Client: My target is a DUF6299 family protein from Amycolatopsis.

Target sequence: MSKRLATLATILATTGLLAAPPALADTSTITIDASGPLTVASAKVSGTYRCDRPVTPQTVFVSTSLGQNGISRTIGHGTFANCDGQPHSYTASGTFTEPPFVSGPVKATSLLMSLAATGLPLPNFLATATRDLSWQQ

Starting binder: DEIEFSFPAGDAASEENYRRQLAFLREKGLEKEAEQYEKAYEQARKEMKAKGITNNFVFDFRFKDGKWTLIQ

The predicted pose of the binder on its target:
Amino acid sequence: MSKRLATLATILATTGLLAAPPALADTSTITIDASGPLTVASAKVSGTYRCDRPVTPQTVFVSTSLGQNGISRTIGHGTFANCDGQPHSYTASGTFTEPPFVSGPVKATSLLMSLAATGLPLPNFLATATRDLSWQQ
Amino acid sequence: DEIEFSFPAGDAASEENYRRQLAFLREKGLEKEAEQYEKAYEQARKEMKAKGITNNFVFDFRFKDGKWTLIQ
Repeated sequence: MSKRLATLATILATTGLLAAPPALADTSTITIDASGPLTVASAKVSGTYRCDRPVTPQTVFVSTSLGQNGISRTIGHGTFANCDGQPHSYTASGTFTEPPFVSGPVKATSLLMSLAATGLPLPNFLATATRDLSWQQ
Repeated sequence: DEIEFSFPAGDAASEENYRRQLAFLREKGLEKEAEQYEKAYEQARKEMKAKGITNNFVFDFRFKDGKWTLIQ
């Protein structure tokens, strides 16, 4: 029963890991809050993001879209992100002139993305999140 | 002078817009810009696929006076 040495799991890892998440993703995160049903009048998605201060100047922002049955619509125009290593909240909201969605599940996807400050703004996706929400007509 | 740049989303409308923008740049003789746009579009498509992103996203940028700016 001391196979709990299964602690193993711990082992291999824990001490070494206790601290450090993988370098690639450990500095940026984004989430999508749960919510009640969305409507064209109240299409609002919120969450939390975190990113470290960039080494060189760059624009970082959050963009959220809703998708259903192969059709997607971006909510609003995006929100500039404050990358200072601390968590911040965001809200994506906007109005749809022609909502293509029917009642039922929709997939919300949020991107935390940086763009180069000079030249063509090539995207770098820092973090992503998805969540199934409900759409109600 | 002004160029609208949008990211791919995988639907037919986004791909058609990409082709029109690329053709427009080439017709204007802006081959370096066309090549940069093509490269950025393909890189974004790859990264969205790798991250399992299936929703469409559209980001509009204006190129003016040597700078790209996000259209809000």

Consultant: Every structure here is modeled, so each effect on binding is a prediction rather than a measurement.

Client: What happens with binder mutations F5V and I53K?

Consultant: The starting template has no reliable pose, so neither F5, in strand 1, nor I53, in a loop, has known contacts. The pair is computed to be unfavorable. The mutant's placement is also uncertain, leaving no structural explanation.

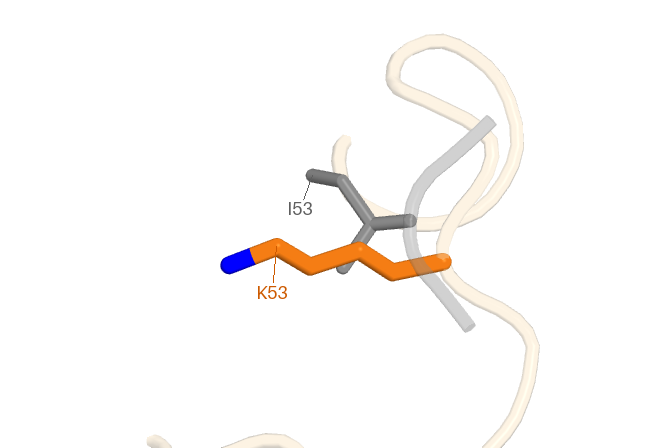
I53K, with the old binder overlaid on the new pose and no target residue nearby; close-ups show old side chains gray, new ones orange and target residues blue. Here and below, any dashes link polar atoms that lie close in one sampled model; only those that persist from model to model count as bonds in the text.

Client: What about F5S, E47V, N55T and W68F?

Consultant: These span strand 1, helix 2, a loop and strand 3, again without known contacts. Together they are predicted to impair binding. No dependable pose emerges, and no single mutation can be blamed.

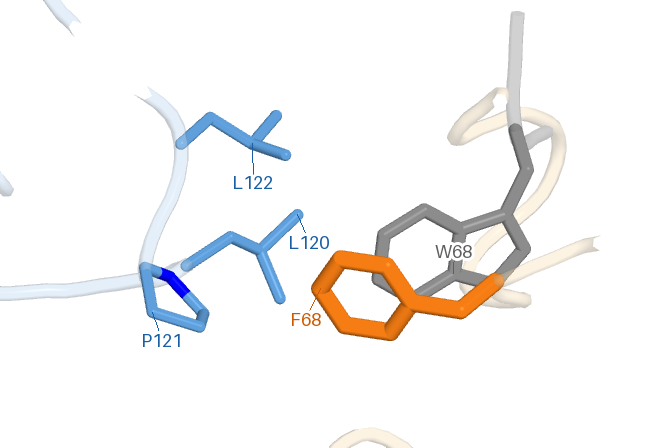
W68F beside target L120, P121 and L122, with the old binder overlaid.

Client: And K51M with N56A?

Consultant: K51 in helix 2 and N56 in a loop have no assignable partners. This mutant is predicted to improve binding and becomes the template. A pose now emerges: M51 packs against target F125 and T128, while A56's backbone hydrogen-bonds to target S65 and S72. Methionine plausibly suits that aromatic neighbor better than charged lysine, though either mutation could be responsible.

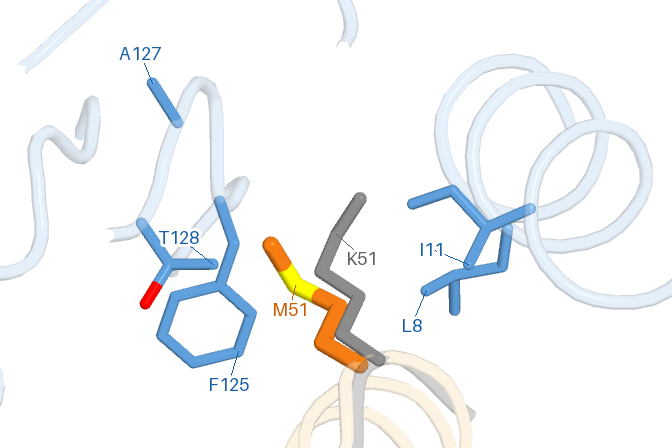
K51M near target F125, A127 and T128, with the old binder overlaid.

Client: What does A56Q do?

Consultant: A56 holds target S65 and S72 through its backbone. The mutation is computed to be about neutral, so alanine stays. The pose shifts but both bonds persist, probably because glutamine offers the same backbone.

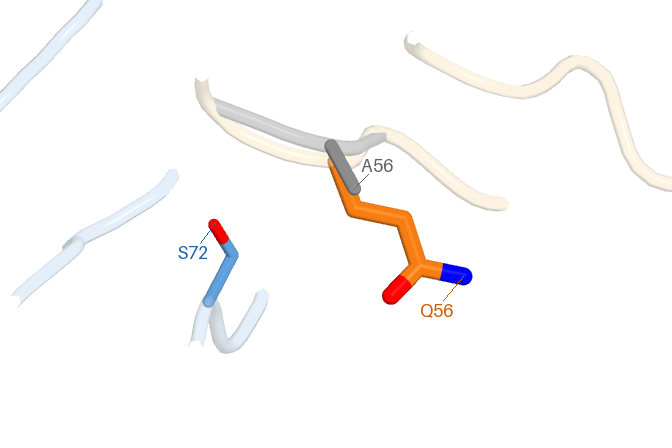
A56Q beside target S72.

Client: How about E47D?

Consultant: E47, in helix 2, rests against target F125. Shortening it is computed to be favorable, and D47 is carried forward. The pose moves, and aspartate only grazes F125. A shorter acid may fit more easily beside the ring, but the contacts don't establish why.

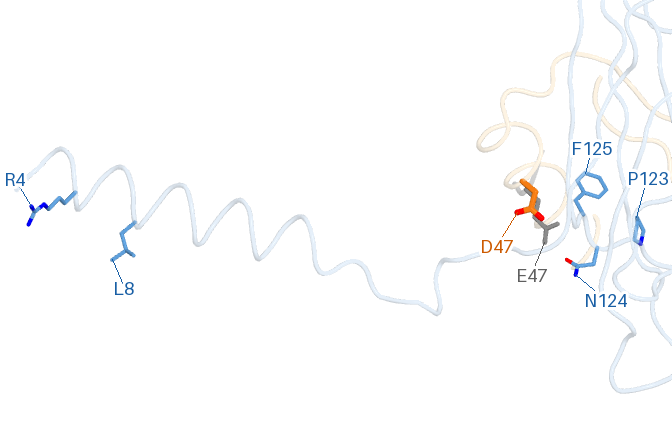
E47D near target P123, N124 and F125.

Client: And reversing a charge with E33R?

Consultant: E33, also in helix 2, packs against target L120. Arginine is predicted to impair binding. It finds no lasting partner, and although binder F59 gains target L111, the lost L120 packing may matter more.

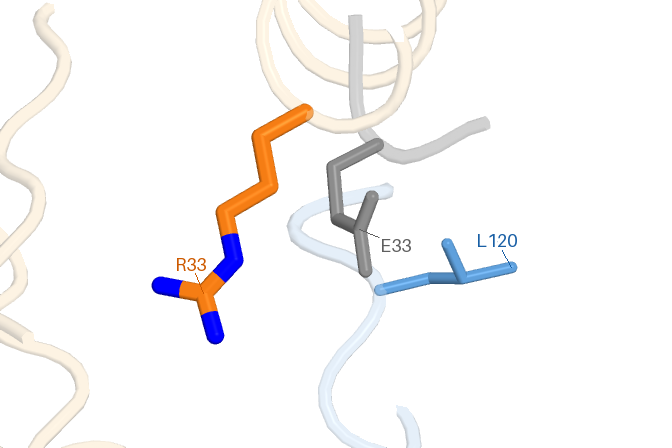
E33R beside target L120.

Client: What about F7Y with L70F?

Consultant: F7 in strand 1 contacts target L122 and P123; L70 in strand 3 contacts target F61 and F80. The combination is computed to be unfavorable. Y7 keeps only P123 and F70 only target F61. Thinner hydrophobic packing likely outweighs a new hydrogen bond from binder T54 to target K107.

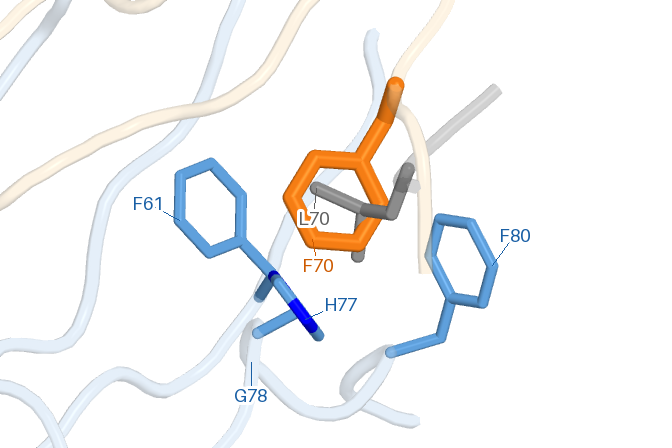
L70F among target F61, H77, G78 and F80.

Client: How do Y37F, A40G, Q43R and V58E fare together?

Consultant: In helix 2, Y37 and A40 touch target L122, while Q43 has no steady partner. V58, in strand 2, makes a backbone hydrogen bond to target T74. The set is predicted to improve binding, and all four enter the template.

F37 now meets target L120, and R43 hydrogen-bonds to target N124, while G40 and E58 only brush the old partners. Binder Q36 gains packing on target G119 and a hydrogen bond to L120's backbone, though binder N55 and W68 lose some contact. The new bonds may help, but no mutation can be credited alone.

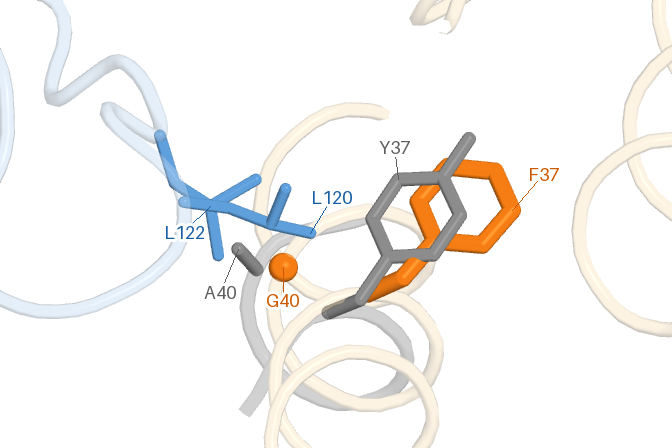
Y37F and A40G beside target L120 and L122.

Client: What happens with Q36K?

Consultant: Q36 hydrogen-bonds to the backbone of target T118 and L120 and lies against G119. Lysine is predicted to impair binding severely. It merely skims target L120 and L122, and binder F59 loses target P123. Glutamine's amide can both donate and accept hydrogen bonds, which probably suits this loop's backbone better than a charged amine.

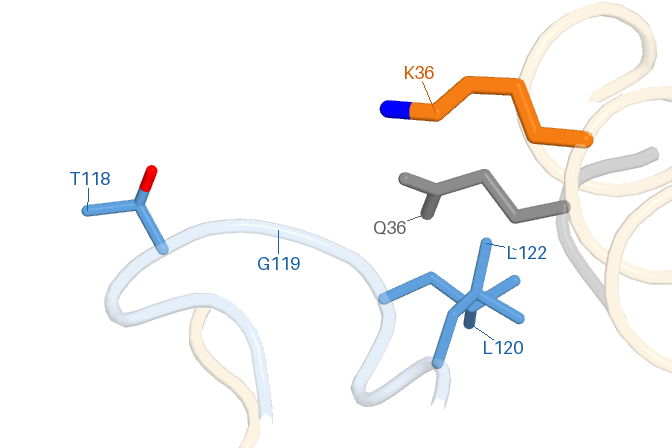
Q36K near target T118, G119, L120 and L122.

Client: And D47E on this template?

Consultant: D47 makes only glancing contact with target F125. Restoring glutamate is computed to be unfavorable, matching the earlier comparison. E47 packs against F125, but binder F59 loses target P123, so the extra length may disturb neighboring packing.

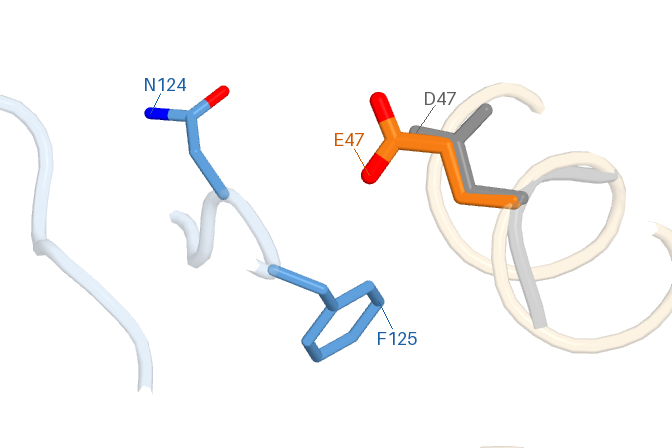
D47E beside target N124 and F125, with the old binder overlaid.

Client: What about A44Y?

Consultant: A44, in helix 2, sits against target F125. The prediction is that tyrosine impairs binding. It still touches F125, but binder I53 loses target T128, suggesting that the bulky ring crowds a close fit.

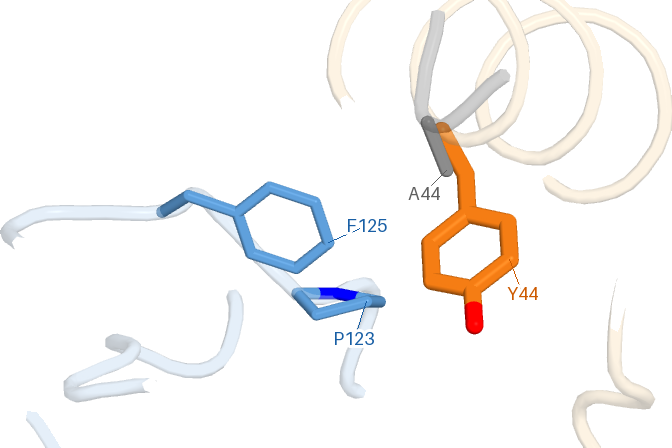
A44Y beside target P123 and F125.

Client: How about F37Y, W68L, I71Q and Q72M?

Consultant: F37 contacts target L120, and W68 covers target G119, L120 and P121. At the binder's tail, I71 brushes target H77 and Q72 touches target F80. This mutant is computed to be strongly unfavorable.

Y37 keeps L120, and M72 spreads across target F61, G78, T79 and F80. However, L68 loses G119, Q71 has no stable partner, binder F7 loses target L122, and binder Q36 loses its bond to L120. A loosened grip on that target loop is a plausible cause.

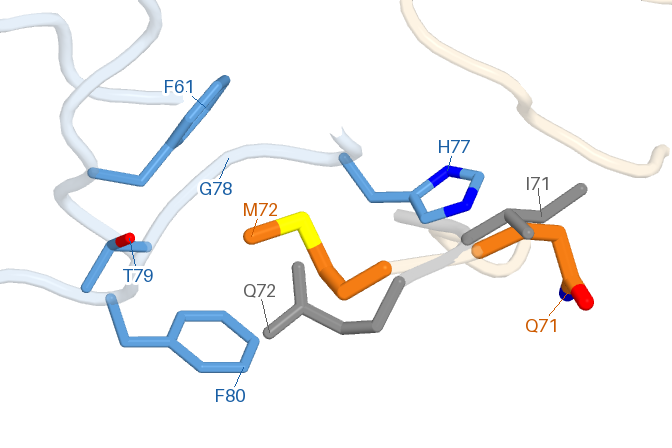
Q72M and I71Q near target F61, H77, G78, T79 and F80.

Client: And F5R, F7Y, E33D and F37M?

Consultant: F5, E33 and F37 all press on target L120, and F7 on target L122 and P123. Together the mutations are predicted to impair binding greatly. The pose shifts: R5 loses contact, D33 hardly reaches L120, Y7 moves to target P121, and only M37 keeps its packing. Binder Q36 again loses its L120 bond. Added polarity probably suits this hydrophobic loop poorly, though individual effects can't be separated.

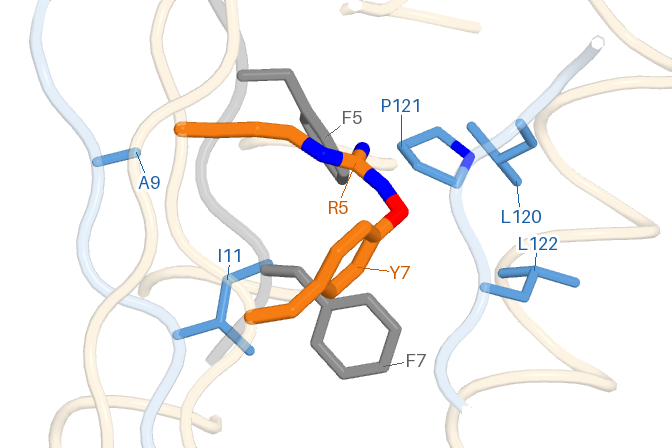
F7Y and F5R near target L120, P121 and L122, with the old binder overlaid.

Client: What does F59I do?

Consultant: F59, in strand 2, packs against target M113 and P123. Isoleucine is computed to be unfavorable. It keeps both partners, but binder A56 loses its bond to target S65, and binder F57 trades target S63 and T64 for F125. Despite new contacts from binder N55, the branched side chain may seat the strand less well.

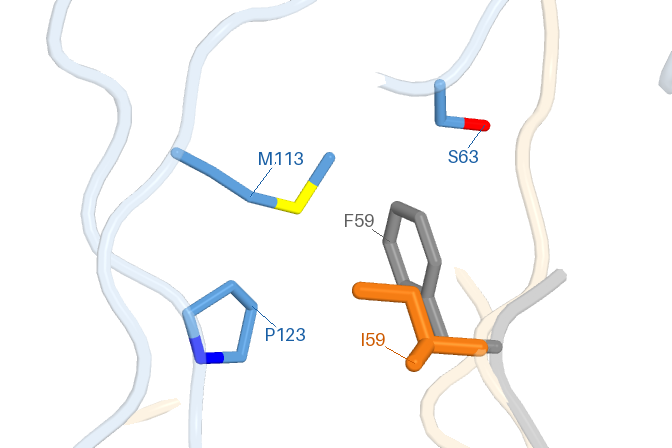
F59I among target S63, M113 and P123.

Client: What about F59M with D47E?

Consultant: F59 bridges target M113 and P123, while D47 grazes target F125. The pair is predicted to impair binding. E47 packs on F125, M59 keeps only M113, and binder M51 loses target A127. Since D47E alone is predicted to hurt, methionine's share is unclear.

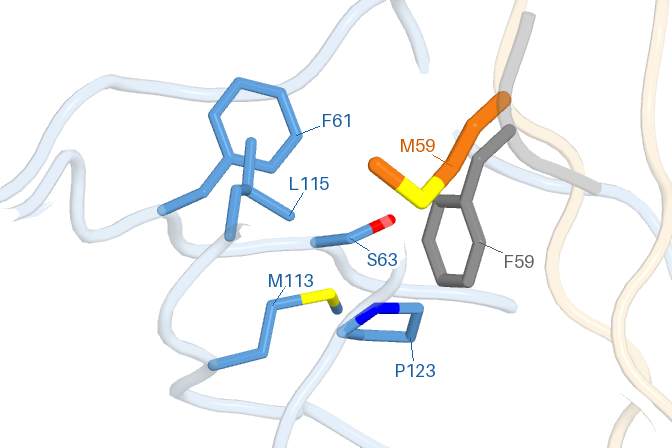
F59M near target F61, S63, M113, L115 and P123.

Client: And the binder's F61L?

Consultant: This strand 2 phenylalanine rests on target P121. Leucine is computed to be unfavorable. It retains P121, but binder F7, E33 and Q36 lose packing on target L122, L120 and G119, respectively. The larger ring may support the binder's fit around that loop.

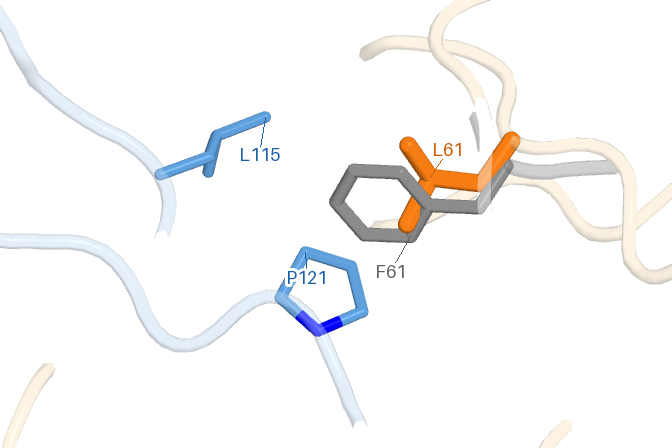
Binder F61L beside target L115 and P121.

Client: How about F63L?

Consultant: F63, further along strand 2, has no consistent target contact. The mutation is predicted to improve binding and joins the template. L63 makes no steady contact either. Binder D47 gains target F125, while binder Q36, R43 and M51 each lose a contact. The benefit may come from within the binder, since the interface doesn't explain it.

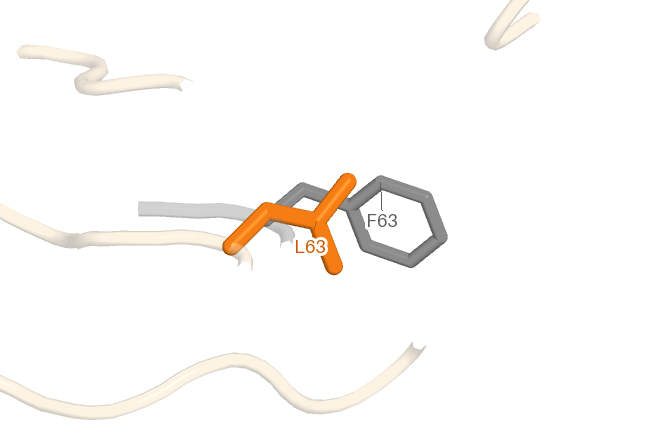
F63L, with no target residue close enough to draw.

Client: Which design comes out best overall?

Consultant: The one carrying Y37F, A40G, Q43R, E47D, K51M, N56A, V58E and F63L. It has a confidently modeled interface and is predicted to bind far better than the start.

Final binder: DEIEFSFPAGDAASEENYRRQLAFLREKGLEKEAEQFEKGYERARKDMKAMGITNAFEFDFRLKDGKWTLIQ

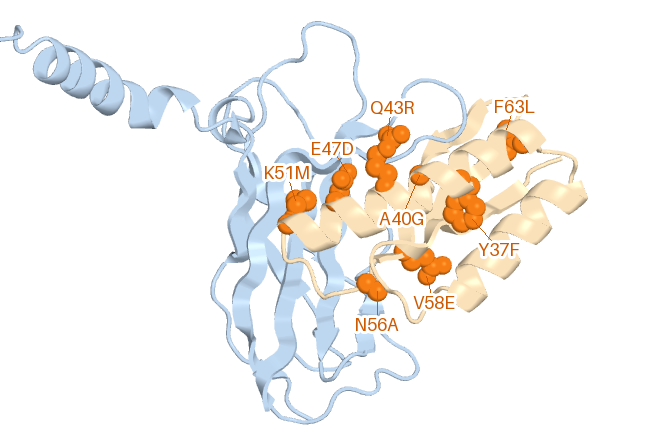
The final complex, with the target pale blue, the binder pale orange and mutated side chains as orange spheres.

Client: So what does this target want from a binder?

Consultant: The predictions favor nonpolar packing around the target loop from G119 to L122 and on neighboring P123, supplied by binder F5, F7, F59, F61 and W68, with E33 alongside. They favor an amide at binder 36: all three large predicted setbacks lose its hydrogen bond to target L120's backbone.

Around target F125, they favor small A44, short D47 and nonpolar M48 and M51. Along the target's strands, binder I53 and F57 pack, N55 hydrogen-bonds, and positions 56 and 58 bond through their backbones, with alanine or glutamine tolerated at 56. Binder D60 hydrogen-bonds to target H77, and L70 covers target F61 and F80.

The predictions argue against positive charge at binder 33 or 36, a bulky ring at 44, glutamate at 47, and trading the rings at 59 and 61 for smaller aliphatic side chains.